# Editing a minibinder against thiosulfate sulfurtransferase

The target is thiosulfate sulfurtransferase from Adlercreutzia.

Target sequence: MRAYQVVDADYVERERGSMPLVDVRPPLLYDAGHIPTALNVRLDVAAASDDPAETLAELFRSEGIFPEDAVIVYCQSGIHAKIACDYLASVGYTELRLYAGSMNDWVGDPARPVEVSEAVLARAS

Starting binder sequence: QEEERRFSKEERERLAEALPDAIEELEEMAEKGEITEEELESVKKQIELWMASGLENMSPSPPEKLQ

All structures and binding outcomes here are computational predictions, and none has been measured experimentally.

1. The starting design is the first template, and N57F/M58A/P60V lowers its predicted affinity. In the template, the binder's loop residue Asn57 hydrogen-bonds to the backbone of target Arg112 and Val114. On the adjoining binder strand, Met58 rests against target Val114 and Val116, while Pro60 makes little contact. The candidate cannot be placed reliably on the target, so its own contacts are unknown, but alanine may leave the valines poorly covered.

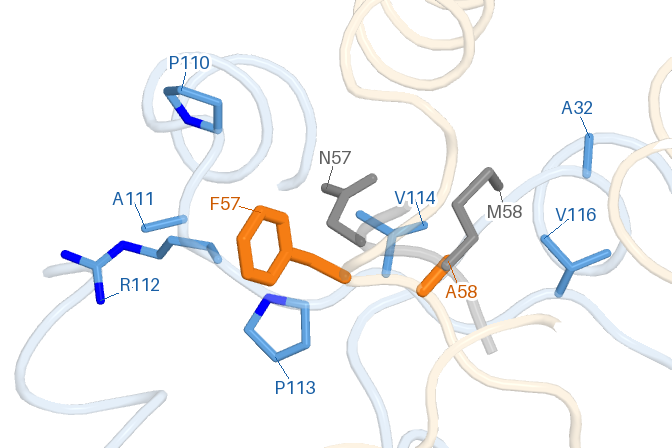
N57F and M58A near target Arg112, Val114 and Val116, with old side chains gray, new ones orange and target residues blue. Here and below, any dashes link polar atoms that lie close in one sampled model; a bond that most other predictions lack is treated as absent in the text.

2. With E25M/E39S, predicted binding is weaker. Glu25, on the binder's first helix, lies against target Leu28 and forms a salt bridge with target Arg123. Glu39, on its second helix, hydrogen-bonds to target His80. No dependable complex emerges, though either edit could be costly: methionine has no charge to pair with arginine, and serine may be too short to reach the histidine.

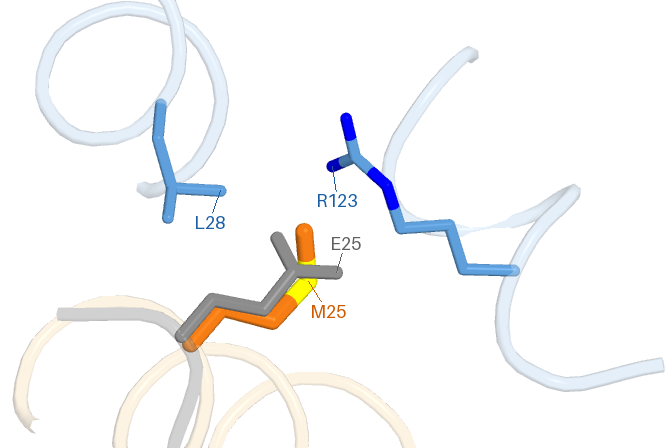
E25M beside target Leu28 and Arg123.

3. The candidate F7N/L26K is a poorer predicted binder. The template's loop residue Phe7 contacts target Val116, and its first-helix Leu26 meets target Leu28 and Leu29. Both edits offer polar groups to nonpolar partners, a plausible penalty, although the new binding geometry is uncertain.

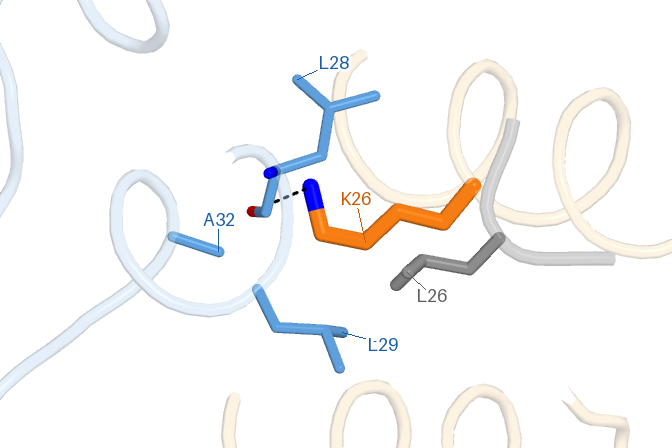
L26K with target Leu28, Leu29 and Ala32.

4. Predicted affinity falls with L26V/N57I. Valine keeps binder position 26 nonpolar but has less reach toward target Leu28 and Leu29. Isoleucine at binder position 57 has no side-chain group to hydrogen-bond with target Arg112. The candidate lacks a trustworthy bound structure, and neither edit can be singled out.

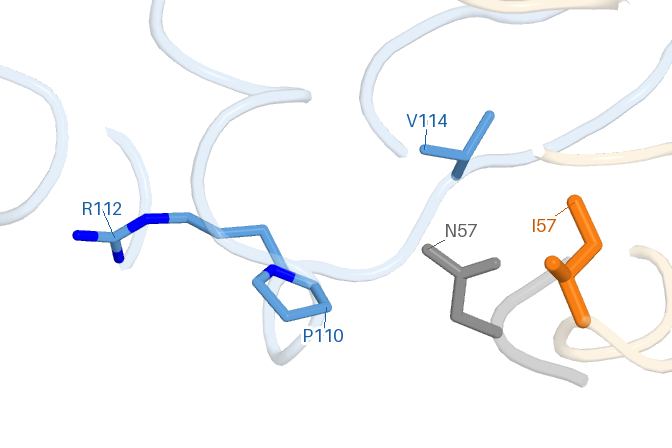
N57I near target Pro110, Arg112 and Val114.

5. N57Y/M58W is inferior to the template by the score. Adjacent aromatic rings replace the binder residues that meet target Arg112, Val114 and Val116. Their bulk might disturb the backbone pairing between the chains here, but the modelled arrangement is too uncertain to show it.

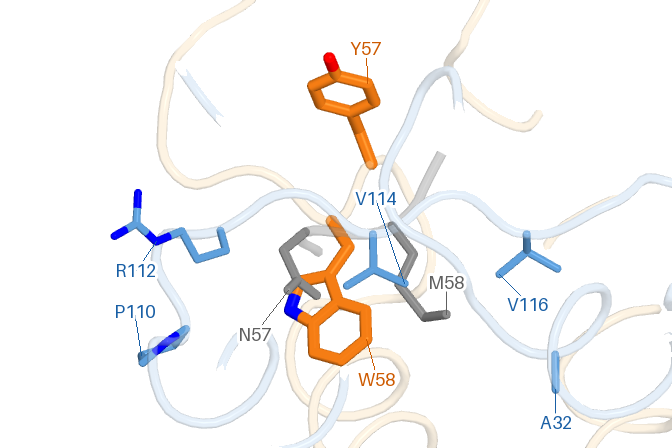
N57Y and M58W with target Arg112, Val114 and Val116.

6. Under A18Y/S59K, predicted affinity decreases. Ala18 on the binder's first helix sits against target Val120 and Ala124, where tyrosine may not fit. Binder Ser59 bonds to target Val114 and Val116 through its backbone, which lysine could also do in principle. Crowding at position 18 is therefore a reasonable suspicion, with no reliable complex to confirm it.

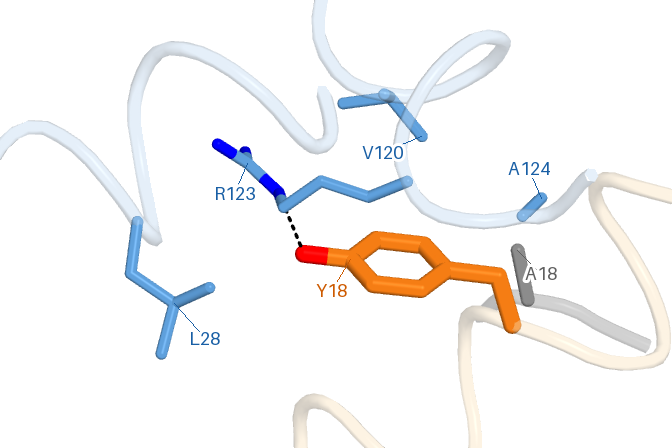
A18Y among target Val120, Arg123 and Ala124.

7. R14Y/L15A gives weaker predicted binding. On the template's first helix, Arg14 lies against target Leu121 and hydrogen-bonds to its backbone, while Leu15 touches target Val116 and Leu121. How the candidate docks is unresolved. Tyrosine may fail to reproduce the hydrogen bond, and alanine gives up most of leucine's nonpolar surface.

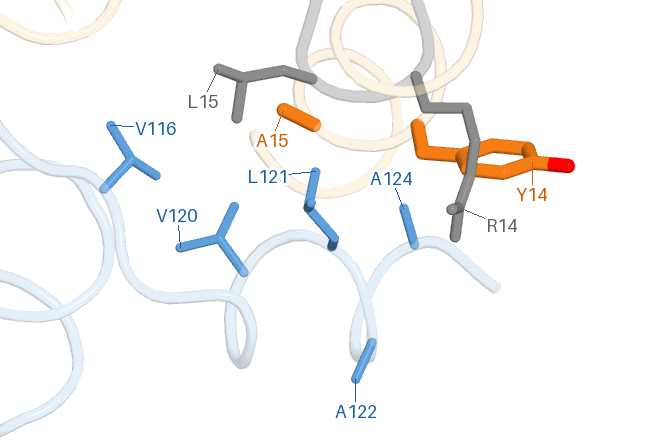
R14Y and L15A near target Val116, Val120 and Leu121.

8. Combining R14M/E25Q/E39F makes a poorer predicted binder. The replaced side chains make polar contacts with the target's Leu121 backbone, Arg123 and His80, respectively. Glutamine keeps roughly the shape of glutamate without its charge, and the other replacements are nonpolar. Loss of these polar pairings could explain the result, though the candidate has no well-defined placement.

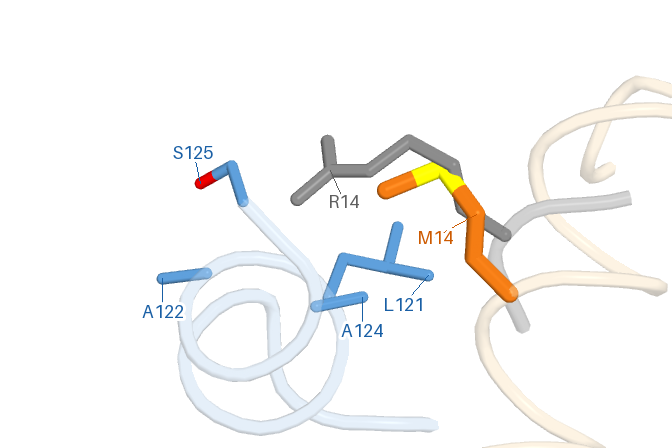
R14M beside target Leu121, Ala122 and Ala124.

9. With V43N/M58W, predicted affinity falls sharply. Val43 on the binder's second helix contacts target Leu29 and Gln76, and asparagine would bring a polar amide against that leucine. Tryptophan again replaces the binder methionine that covers target Val114 and Val116. Both candidates carrying M58W lose ground and lack a credible bound structure, but neither tests it alone.

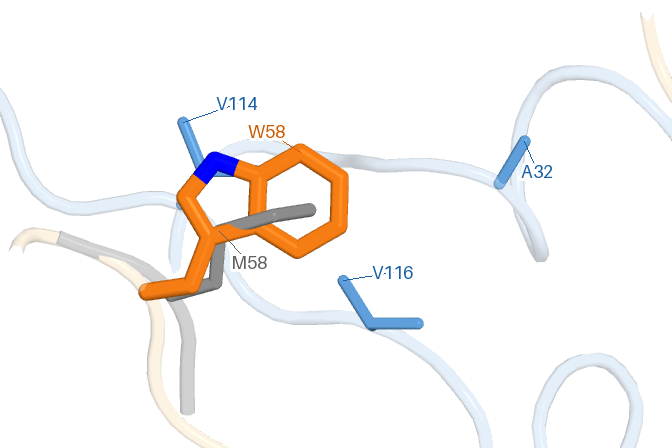
M58W with target Ala32, Val114 and Val116.

10. R14F/M29K/N57W is far inferior by the score. Met29 on the binder's first helix covers target Pro26 and Leu28, a nonpolar patch probably ill suited to lysine's charge. The other edits remove side chains able to hydrogen-bond to the target backbone at Leu121 and Arg112. The new contacts cannot be established, and the loss cannot be divided among the edits.

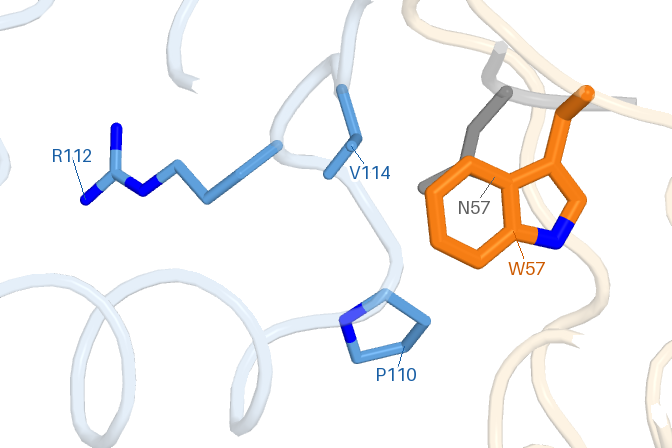
N57W near target Pro110, Arg112 and Val114.

11. A22M/N57W leaves predicted affinity about unchanged, and the starting design remains the template. Ala22 on the binder's first helix only grazes target Leu28, whereas methionine packs against target Leu28, Ala32, Val120 and Arg123. Binder Trp57 leans on target Val114 but loses the hydrogen bonds of Asn57. Elsewhere, the first helix gains contacts with target Val120, Leu121 and Ala124, while its Leu19 leaves target Ala32. Gains and losses may cancel. Since N57W is tolerated here, suspicion in candidate 10 shifts toward R14F or M29K.

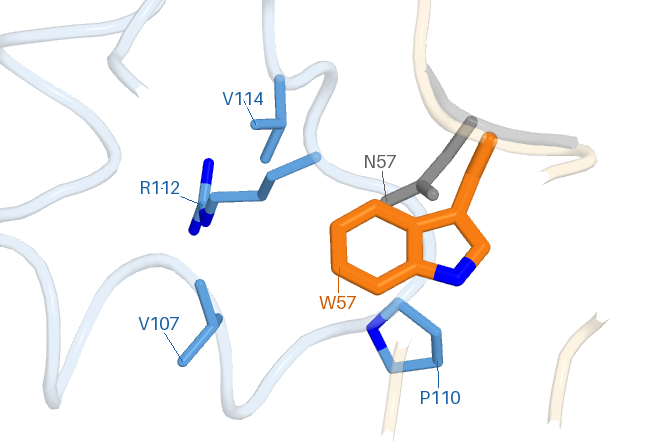
N57W with target Val107, Pro110, Arg112 and Val114.

12. Predicted binding is weaker for L26R/E39H. Arginine puts a charge where binder Leu26 meets target Leu28 and Leu29, and histidine may not preserve the hydrogen bond from binder Glu39 to target His80. The binding mode is again uncertain. Lysine, valine and arginine at position 26 all accompany losses, suggesting that leucine suits the site, although each comes with another edit.

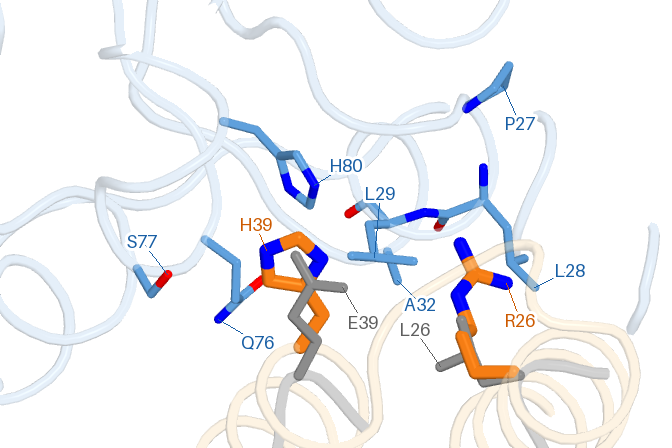
L26R and E39H, overlaid on the template's pose, near target Leu28, Leu29, Gln76 and His80.

13. With A22V/S59R, predicted affinity rises sharply, and this candidate becomes the template. Binder Val22 packs against target Leu28 and Arg123, apparently filling space that alanine leaves open. Binder Arg59 keeps the backbone hydrogen bonds to target Val114 and Val116 and adds contact with target Pro113, plausibly through the nonpolar stem of its side chain. Binder Phe7 gains target Leu121, and binder Leu15 exchanges target Val116 for Val120. The improvement comes even though binder Leu19 leaves target Ala32 and binder Asn57 loses its bond to target Arg112. Either edit, or both, may be responsible.

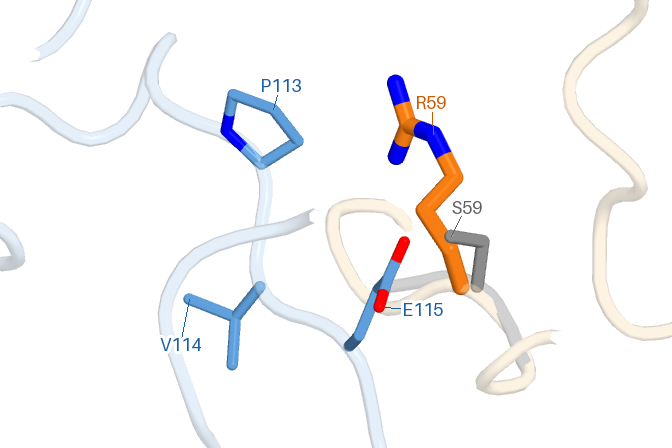
S59R beside target Pro113, Val114 and Glu115.

14. Adding E17K/M58L/S61A increases predicted affinity, and all three edits pass into the template. Binder Met58 contacts only target Val116 in the preceding template, whereas Leu58 engages Val114 as well. Binder position 17 still just brushes target Ala124, and Ala61 in the binder's loop keeps the backbone bond to target Val116. Binder Glu11 gains contact with target Leu121, while binder Trp50 loses target Met103 and binder Asn57 loses its backbone bond to target Val114. A better fit of branched leucine against the valines is a plausible cause, but it is not isolated.

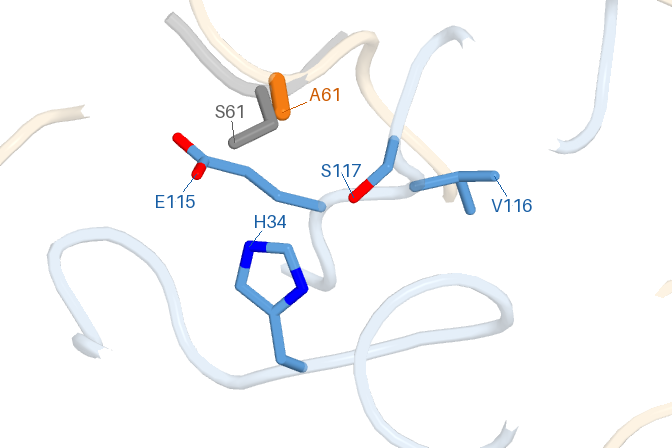
S61A with target His34, Glu115, Val116 and Ser117.

15. W50Y/P62N is a poorer predicted binder than the updated template. Trp50 on the binder's second helix lies against target Gly33 and Val114, and tyrosine keeps Val114 but trades Gly33 for Val107. Binder position 62 stays at the fringe, near target Glu115. Binder Leu49 gains target Val107 and the Asn57 backbone bond returns, but binder Glu11 and Glu39 lose their packing with target Leu121 and Gln76, respectively. The cost might come from a hydroxyl in nonpolar surroundings or from a loop made more flexible without proline.

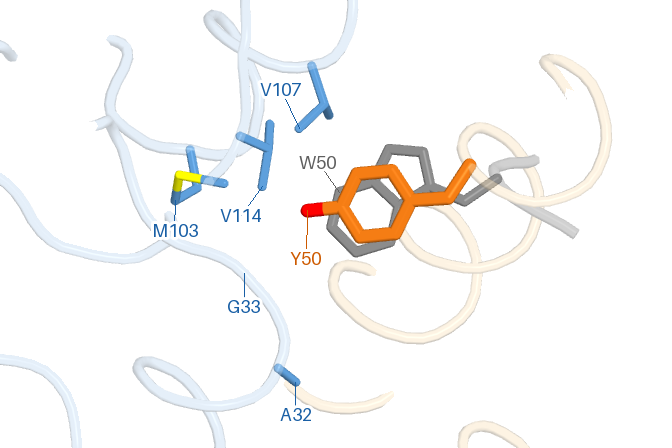
W50Y among target Gly33, Val107 and Val114.

16. Predicted affinity decreases with V22H/L66I. Binder His22 keeps valine's partners, adds target Ala32 and Val120, and hydrogen-bonds to the backbone of target Leu28. Binder position 66 has no lasting target contact before or after. However, binder Glu11, Leu15 and Val43 lose contact with target Leu121, Val120 and Gln76, respectively. The larger, polar ring may be costly to bury or may shift the helices, so added local contacts need not improve the whole interface.

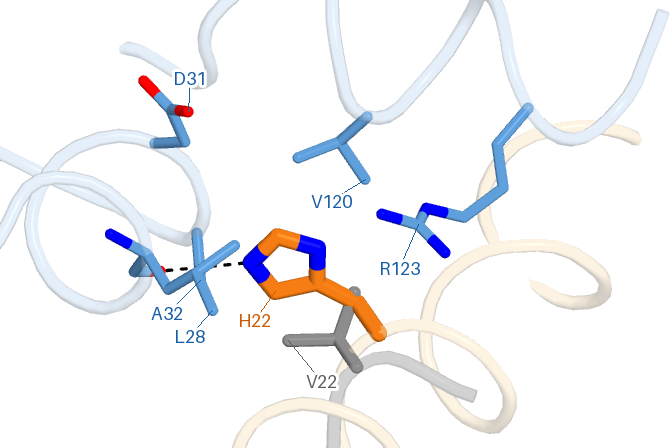
V22H among target Leu28, Ala32, Val120 and Arg123.

17. For D21S/W50F/K65N, predicted binding is essentially unchanged, and the template is kept. Binder positions 21 and 65 make no consistent target contact in either form. Binder Phe50, like tyrosine, keeps target Val114 and exchanges Gly33 for Val107. The binder's Asn57 backbone bond returns, while its Glu11, Val22 and Glu39 lose packing with target Leu121, Arg123 and Gln76, respectively. Phenylalanine and tyrosine touch the same residues, so those contacts do not explain why candidate 15 fares worse.

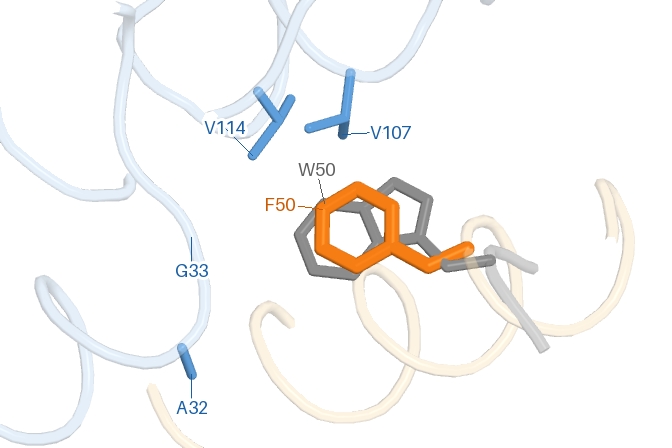
W50F with target Ala32, Gly33, Val107 and Val114.

The best design is candidate 14, which carries E17K/A22V/M58L/S59R/S61A. It is a far better predicted binder than the starting design, and its interface is modelled with confidence.

Final binder sequence: QEEERRFSKEERERLAKALPDVIEELEEMAEKGEITEEELESVKKQIELWMASGLENLRPAPPEKLQ

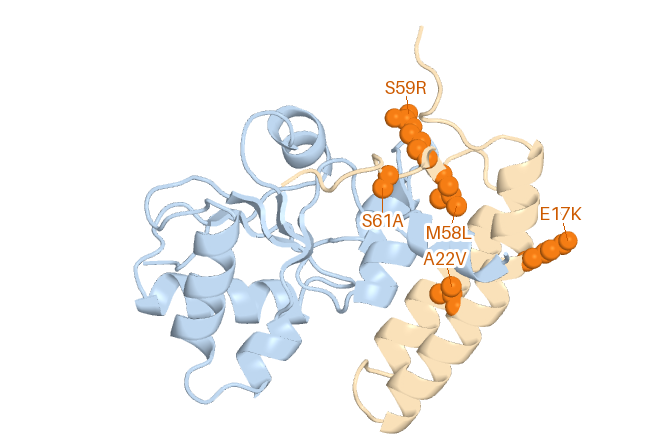
The whole final complex, with the target pale blue, the binder pale orange and side chains that differ from the start shown as orange spheres.

The predictions favor a largely nonpolar face on the binder's first helix. Leu15 and a small Ala18 meet the target around Val120, supported by binder Phe7 against target Val116 and Leu121. Binder Val22, Leu26 and Met29 gather around target Leu28. At position 22, compact valine accompanies the largest gain, whereas methionine and histidine touch more of the target without improving their candidates. Polar contacts border this face: binder Arg14 bonds to the backbone of target Leu121, and binder Glu25 pairs with target Arg123.

On the second helix, the favored design keeps Glu39 and Gln46 for hydrogen bonds to target His80 and Gln76, nonpolar Val43 against target Leu29, and an aromatic ring at position 50 against target Val114. Tryptophan serves there, and phenylalanine appears tolerated. Binder positions 59 and 61 pair with the target backbone along Val114 to Val116, with Leu58 covering those valines and Arg59 reaching target Pro113.

The predictions disfavor candidates that put charged or polar side chains at binder positions 7, 26, 29 or 43, shrink Leu15 or Leu26, put a bulky ring at 18, or use alanine or tryptophan at 58. The same holds for those that replace Arg14, Glu25 or Glu39. Because every candidate combines edits, these preferences at individual positions remain inferences.